Designing a minibinder against an Evansella DUF4305 protein

How does a binder grip a surface that is mostly grease, yet interrupted by polar and charged groups? That is the problem posed by our target, a DUF4305 domain-containing protein from Evansella. Its helices display aromatic and aliphatic side chains that need covering, while any polar group buried alongside them must give up its water.

The target: MKNNSARFFGYFYFFIATAFVYFAIQQHNRSEGWDIWTLLLIALAAIDYMISFRYFGAANKERRKKQ

The 94-residue starting binder: SPEEKEKLVIKIAKLLGILQILTLIILGKLKPGQEPESVLKFLIKAVIVKSTAKDVLSNPEDFSEEEMEELIEKLIEAIKEAKEVIKEVEELNN

Modelled complex:
């Protein structure tokens, strides 16, 4: 049941987080500073990267403790 | 029950994913330089809801089934709001 789902969510959120970084960079370049829009986009990206890492960690367990 | 919590966690992850996609659609539909207040307000709410969802997905054992169900309701509300914001952005660009 949880076999491939953790890896899928890891990739999904990593891609989504990268998209938010793209938007954050564009906004930062346009505003030439750290405006509220840039900060919100960075926060969204950070949240999604943290989720991605946790799912990748769960998928990457190699110790024999799951049984 | 552990089985019910697992179902709730999966549902939260799916709803959060939908909210993420809708948020990216909003940002993609904005023209360069557009900064409508409705999108800003939505992004602030989205950060809050997504942060709560991240906490639950990271440590589901720390949350009750009731807390998870409340989060699901907030995610559904945020998704409905995102759809409304998409329509507002489309009106701006038509």
């Amino acid at each position: 049941m949880k076999n491939n789902s953790a890896r899928f969510f890891g990739y999904f959120y990593f891609f989504i987080a990268t998209a938010f970084v793209y938007f954050a960079i564009q906004q930062h370049n346009r505003s030439e500073g750290w405006d509220i829009w840039t900060l919100l986009l960075i926060a969204l990206a950070a949240i999604d990267y943290m989720i991605s890492f946790r799912y990748f960690g769960a998928a990457n367990k190699e110790r024999r403790k799951k049984q | 029950s552990p089985e019910e919590k697992e179902k709730l966690v999966i549902k939260i992850a799916k709803l959060l994913g939908i909210l993420q996609i809708l948020t990216l659609i909003i940002l993609g539909k904005l023209k360069p330089g557009q900064e409508p207040e409705s999108v800003l307000k939505f992004l602030i709410k989205a950060v809050i809801v997504k942060s709560t969802a991240k906490d639950v997905l990271s440590n589901p054992e720390d949350f009750s089934e009731e807390e998870m169900e409340e989060l699901i309701e907030k995610l559904i509300e945020a998704i409905k709001e995102a759809k409304e914001v998409i329509k507002e952005v489309e009106e701006l660009n038509n």

The binder's first helix lies along target Phe9, Tyr13, Ile16, Phe20 and Phe23, and its second runs from target Ile36 and Trp37 to Ile51. Each step mutates the template, meaning the best design so far. All structures and outcomes here are computed, with nothing measured at the bench.

1. Binder Ile10, in the first helix, has no steady contact with the target. What is the verdict on I10E? Prediction: beneficial, and the variant becomes the template. Glu10 finds no steady partner either, and binder Glu35 loses its salt bridge to target Arg30, so the contacts do not explain the gain.

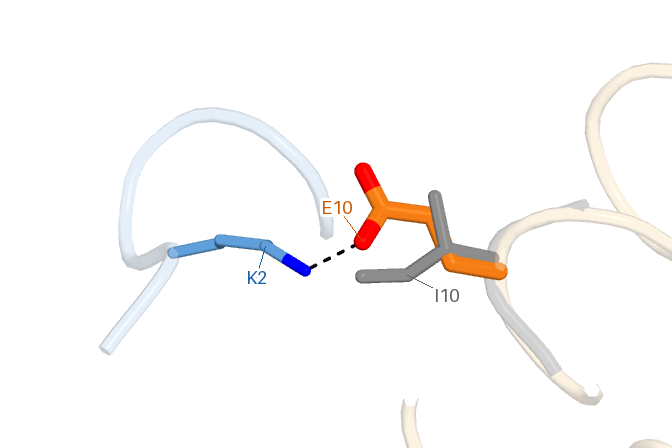
I10E with target Lys2, showing the old side chain in gray, the new one in orange and the target in blue. Throughout, dashed lines are the polar contacts of just the one model drawn; the text counts only contacts that most of the models share.

2. Binder Leu24, in the first helix, nestles among target Ile16, Ala19, Phe20 and Phe23. True or false: L24F strengthens predicted binding? Prediction: false, binding weakens, and we keep leucine. The new ring cannot be placed with confidence, so we can only suspect that it is too bulky.

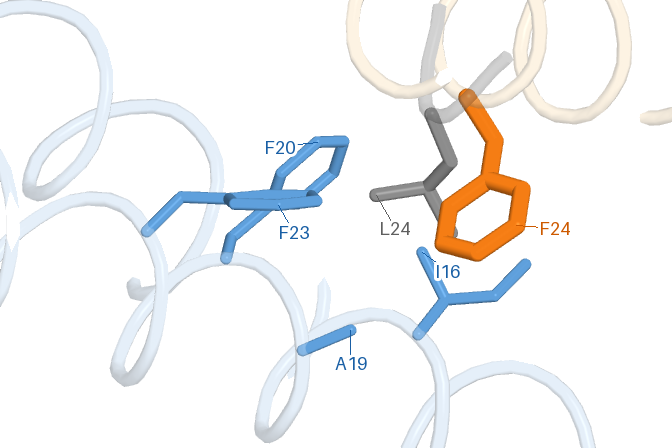
L24F with target Ile16, Ala19, Phe20 and Phe23.

3. Binder Lys14, also in the first helix, lacks a steady target partner. Is K14Y expected to bind more strongly than the template, or more weakly? Prediction: neither, it binds about equally, and lysine stays. The tyrosine also fails to engage, and a ring presumably adds little without something to lie against.

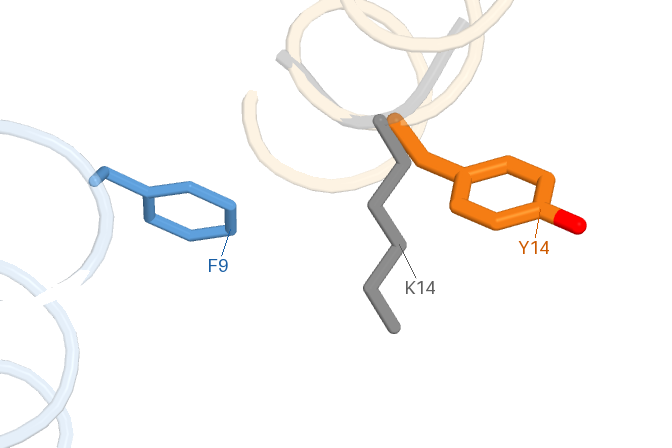
K14Y with target Phe9.

4. Binder Gly28, in the first helix, just grazes target Phe23. Would ordering G28M be expected to give us a better binder? Prediction: no, an equivalent one, so the template stands. Methionine does pack against Phe23, but perhaps the cost of restraining its flexible chain cancels the benefit.

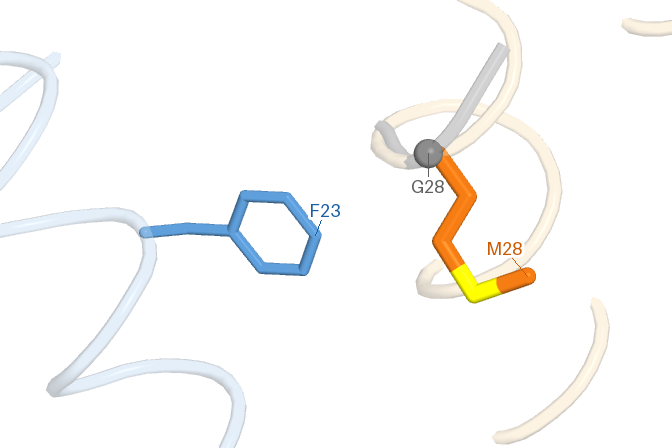
G28M with target Phe23.

5. In the second helix, binder Leu43 rests on target Trp37. Rank L43F against the template: which has the stronger modelled binding? Prediction: the template, which we retain. Phenylalanine has no reliable placement here, so crowding beside the tryptophan is only a guess.

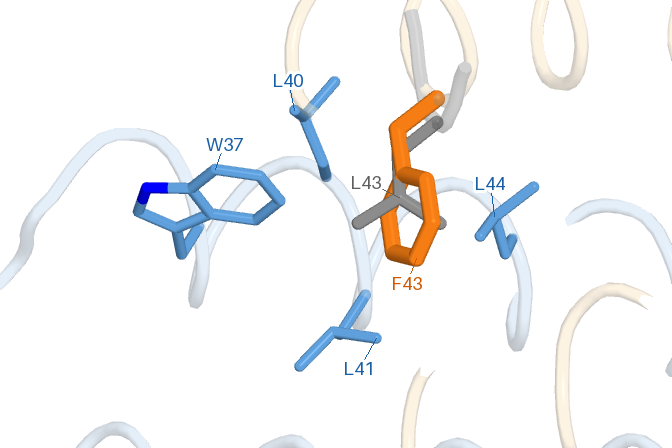
L43F with target Trp37, Leu40, Leu41 and Leu44.

6. Binder Lys54, in the second helix, lies across target Ile47, Met50 and Ile51. If our budget covers only predicted improvements, does K54P qualify? Prediction: it does not, as binding is flat, and lysine remains. Proline keeps those contacts and adds packing and a backbone hydrogen bond with target Arg54, which also forms a salt bridge to binder Asp55. However, binder Ser58 loses its backbone hydrogen bond to that arginine, and binder Gln20 comes off target Tyr13. Gains and losses plausibly cancel.

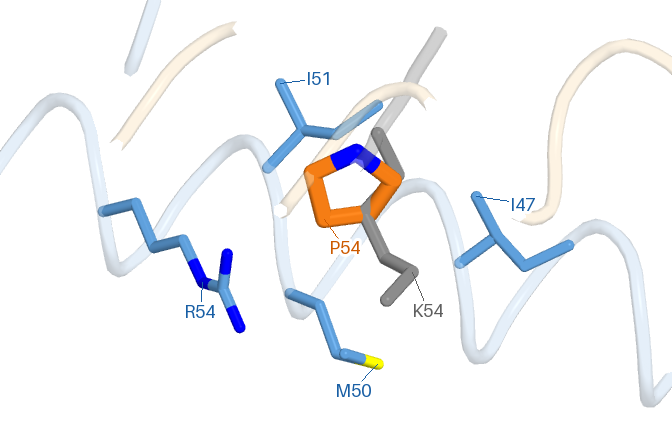
K54P with target Ile47, Met50, Ile51 and Arg54.

7. Return to binder Leu24, amid target Ile16, Ala19, Phe20 and Phe23. Your verdict on L24D? Prediction: severely detrimental, so leucine stays. The aspartate's position is uncertain, but burying a charge among hydrocarbons is costly and probably accounts for the loss.

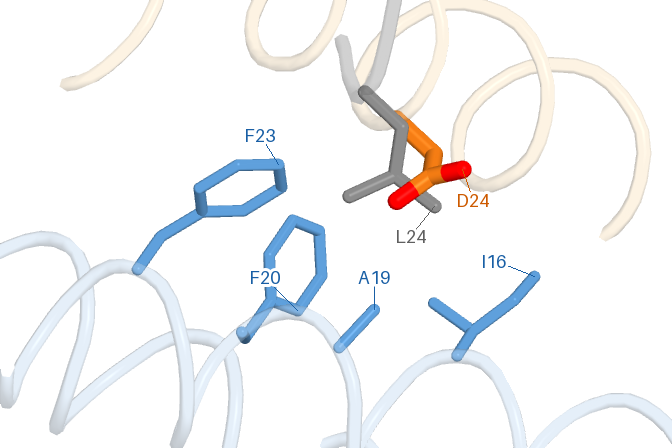
L24D with target Ile16, Ala19, Phe20 and Phe23.

8. Binder Leu16, in the first helix, leans on target Tyr13. True or false: L16N strengthens computed binding? Prediction: true, binding improves greatly, and L16N joins I10E in the template. Asn16 hydrogen-bonds to Tyr13. Binder Gln20 gains packing against target Asp48 and binder Leu57 against target Ile51, while binder Lys50 leaves target Ile47. The likely lesson is that this tyrosine's hydroxyl benefits from a polar partner.

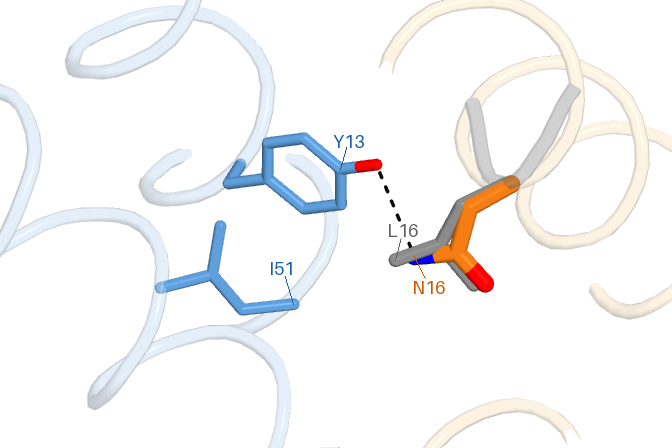
L16N with target Tyr13 and Ile51.

9. Consider binder Leu43 on target Trp37 again. Should we expect its isomer, in L43I, to make a stronger binder or a weaker one? Prediction: a much weaker one, which we discard. Isoleucine trades Trp37 for target Leu40, and binder Val47 loses target Ala43. Since phenylalanine also fares poorly, this position seems to need leucine's particular shape.

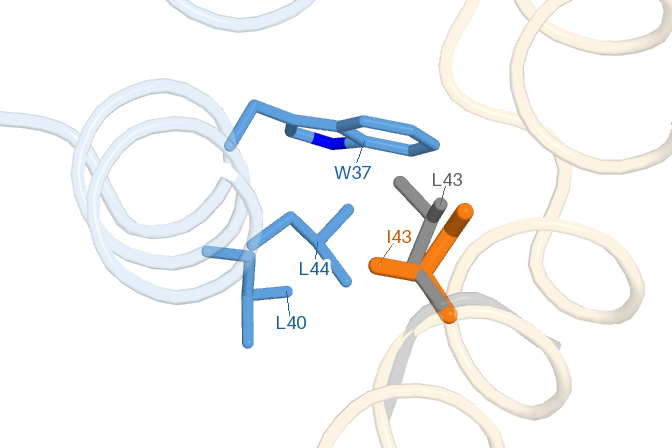
L43I with target Trp37, Leu40 and Leu44.

10. Binder Lys50, in the second helix, now touches target Leu44. Would ordering K50Y buy us better predicted binding? Prediction: no, worse, and we keep lysine. Tyrosine reaches target Phe20, Leu44 and Ile47, and binder Lys14 meets target Phe9, but binder Gln20 loses its packing against target Asp48. Perhaps the added contacts cannot repay the removal of a positive charge near that acid.

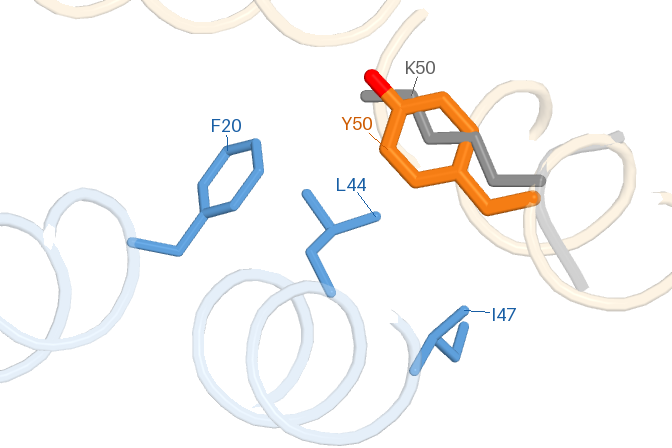
K50Y with target Phe20, Leu44 and Ile47.

11. Binder Leu40, in the second helix, spans target Ile36 and Trp37. Which is computed to bind more strongly, L40V or the template? Prediction: the template, by a wide margin, so it stands. Valine holds Trp37 but loses Ile36, probably for lack of reach. New contacts from binder Leu30 to target Trp37 and binder Lys50 to target Ile47 evidently do not compensate.

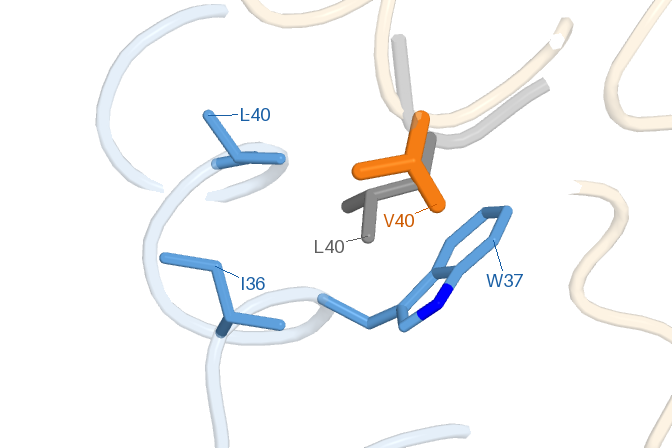
L40V in the binder, with target Ile36, Trp37 and Leu40.

12. Binder Asn16 hydrogen-bonds to target Tyr13. With money only for predicted gains, does N16F make the cut? Prediction: it does not, as binding drops, and asparagine stays. Phenylalanine packs against target Tyr13 and Ile51, and binder Lys50 regains target Ile47. Packing is lost between binder Ala13 and target Phe9, and between binder Gln20 and target Asp48. Like leucine, this side chain cannot supply the hydrogen bond, which may be why both trail asparagine.

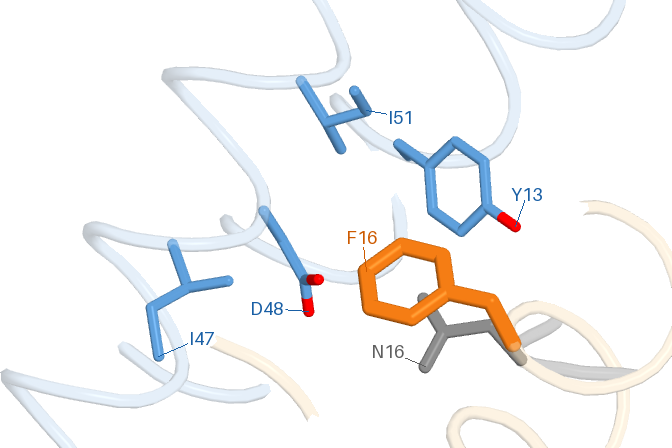
N16F with target Tyr13, Ile47, Asp48 and Ile51.

13. Back to binder Leu40, against target Ile36 and Trp37. What is the verdict on L40I, which preserves its size? Prediction: strongly detrimental, and leucine remains. Isoleucine keeps only Trp37, although binder Leu30 and Pro36 now touch that ring and binder Leu43 reaches target Leu40. Valine and isoleucine both branch close to the backbone and both lose Ile36, suggesting that leucine's more distant branch is what fits.

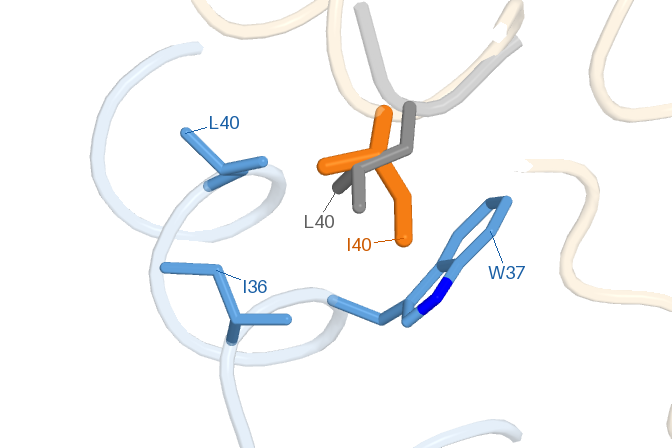
L40I in the binder, with target Ile36, Trp37 and Leu40.

14. Binder Gln20, in the first helix, packs against target Tyr13, Ile16 and Asp48, and hydrogen-bonds to that aspartate. True or false: Q20D strengthens modelled binding? Prediction: true, and by a lot, so Q20D enters the template. Asp20 lies against target Ile16 and Phe20, with its charge close to the like charge of Asp48. Binder Lys50 gains a salt bridge to Asp48 and packing with target Ile47, while binder Leu43 adds target Leu40. These gains may outweigh the repulsion we would ordinarily expect.

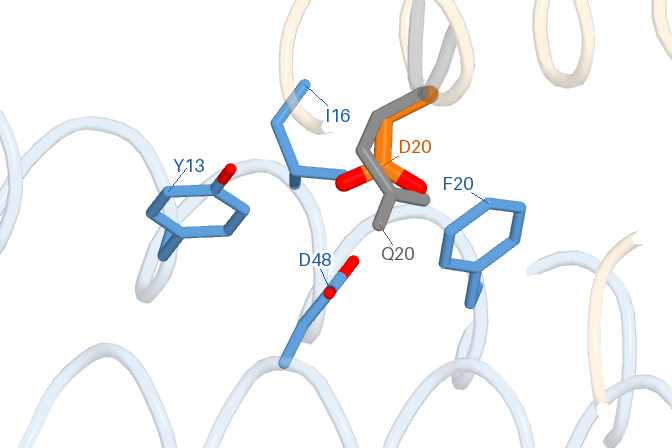
Q20D with target Tyr13, Ile16, Phe20 and Asp48.

15. Binder Val9, in the first helix, makes no lasting target contact. Is V9A a stronger or a weaker predicted binder? Prediction: neither, it is equivalent, and valine stays. Alanine brushes target Tyr55, binder Ala13 packs against that ring, and binder Glu35 recovers its salt bridge to target Arg30. These contacts appear to be worth little overall.

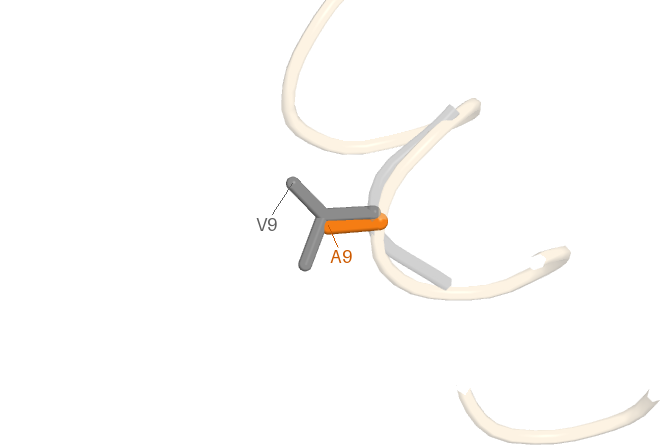
V9A, with no target residue near enough to draw.

16. Binder Asp20 touches target Ile16 and Phe20 and sits near the negative charge of target Asp48. Would ordering D20N be expected to give us a better binder? Prediction: no, a worse one, so we keep aspartate. Asparagine retains Ile16 and hydrogen-bonds to Asp48, but loses Phe20. Glutamine also makes that bond and misses that ring, so the Phe20 contact may matter more.

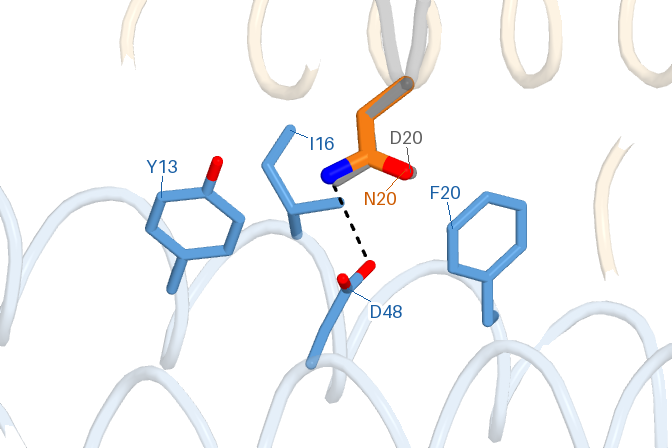
D20N with target Tyr13, Ile16, Phe20 and Asp48.

17. In the present template, binder Lys14 rests against target Phe9. Which ranks higher in computed binding, K14H or the template? Prediction: neither, they look alike, and the template is unchanged. Histidine keeps the Phe9 contact, which apparently either side chain can supply.

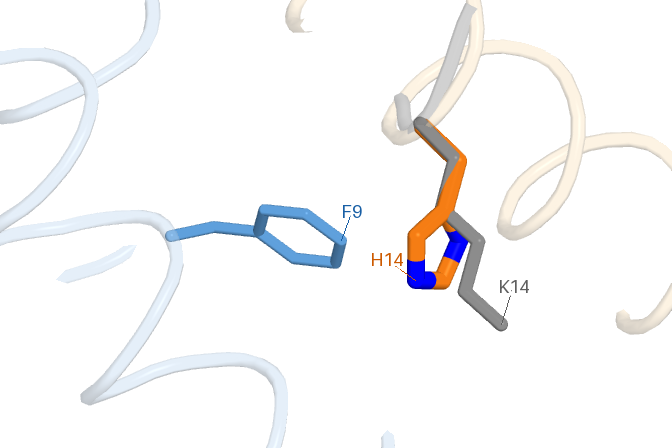
K14H with target Phe9.

18. Binder Ser51, in the second helix, only skims target Ile47. Does S51A earn a place in a budget reserved for predicted improvements? Prediction: no, binding is level, and serine stays. Alanine makes the same glancing contact, suggesting that the hydroxyl contributes little.

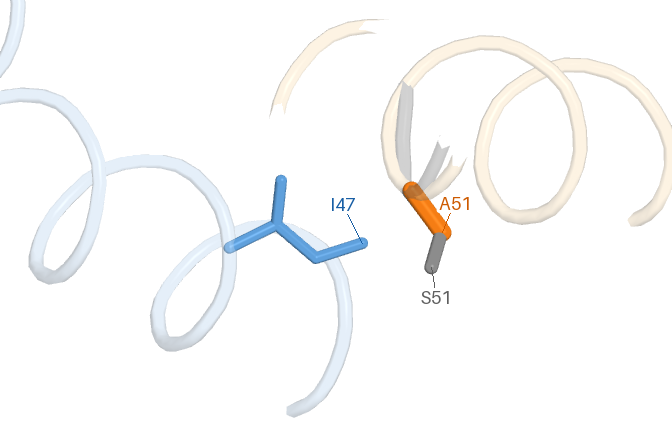
S51A with target Ile47.

The best design is therefore I10E/L16N/Q20D, with a confidently modelled interface and far better predicted binding than the start.

Its sequence: SPEEKEKLVEKIAKLNGILDILTLIILGKLKPGQEPESVLKFLIKAVIVKSTAKDVLSNPEDFSEEEMEELIEKLIEAIKEAKEVIKEVEELNN

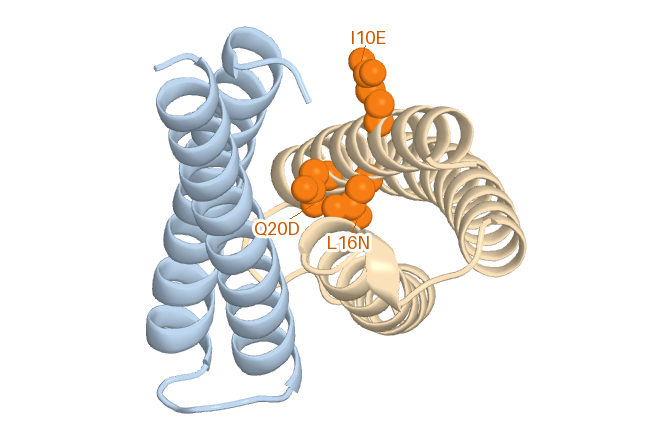
The final complex, with the target pale blue, the binder pale orange and the side chains of I10E/L16N/Q20D as orange spheres.

So what does this target want? The predictions favor binder leucines at 24, among target Ile16, Ala19, Phe20 and Phe23; at 40, across target Ile36 and Trp37; and at 43, against target Trp37 and Leu40. Beside this hydrophobic framework they favor particular polar side chains: binder Asn16 to hydrogen-bond with target Tyr13, binder Asp20 against target Ile16 and Phe20, and binder Lys50 to pair with target Asp48. Glutamate is preferred to isoleucine at binder position 10, for no evident structural reason.

On the binder, the predictions argue against phenylalanine at 16, 24 or 43, tyrosine at 50 and an amide at 20, and strongly against aspartate at 24 or beta branching at 40 or 43. They favor matching the shape and polarity of each patch over simply adding hydrophobic contact.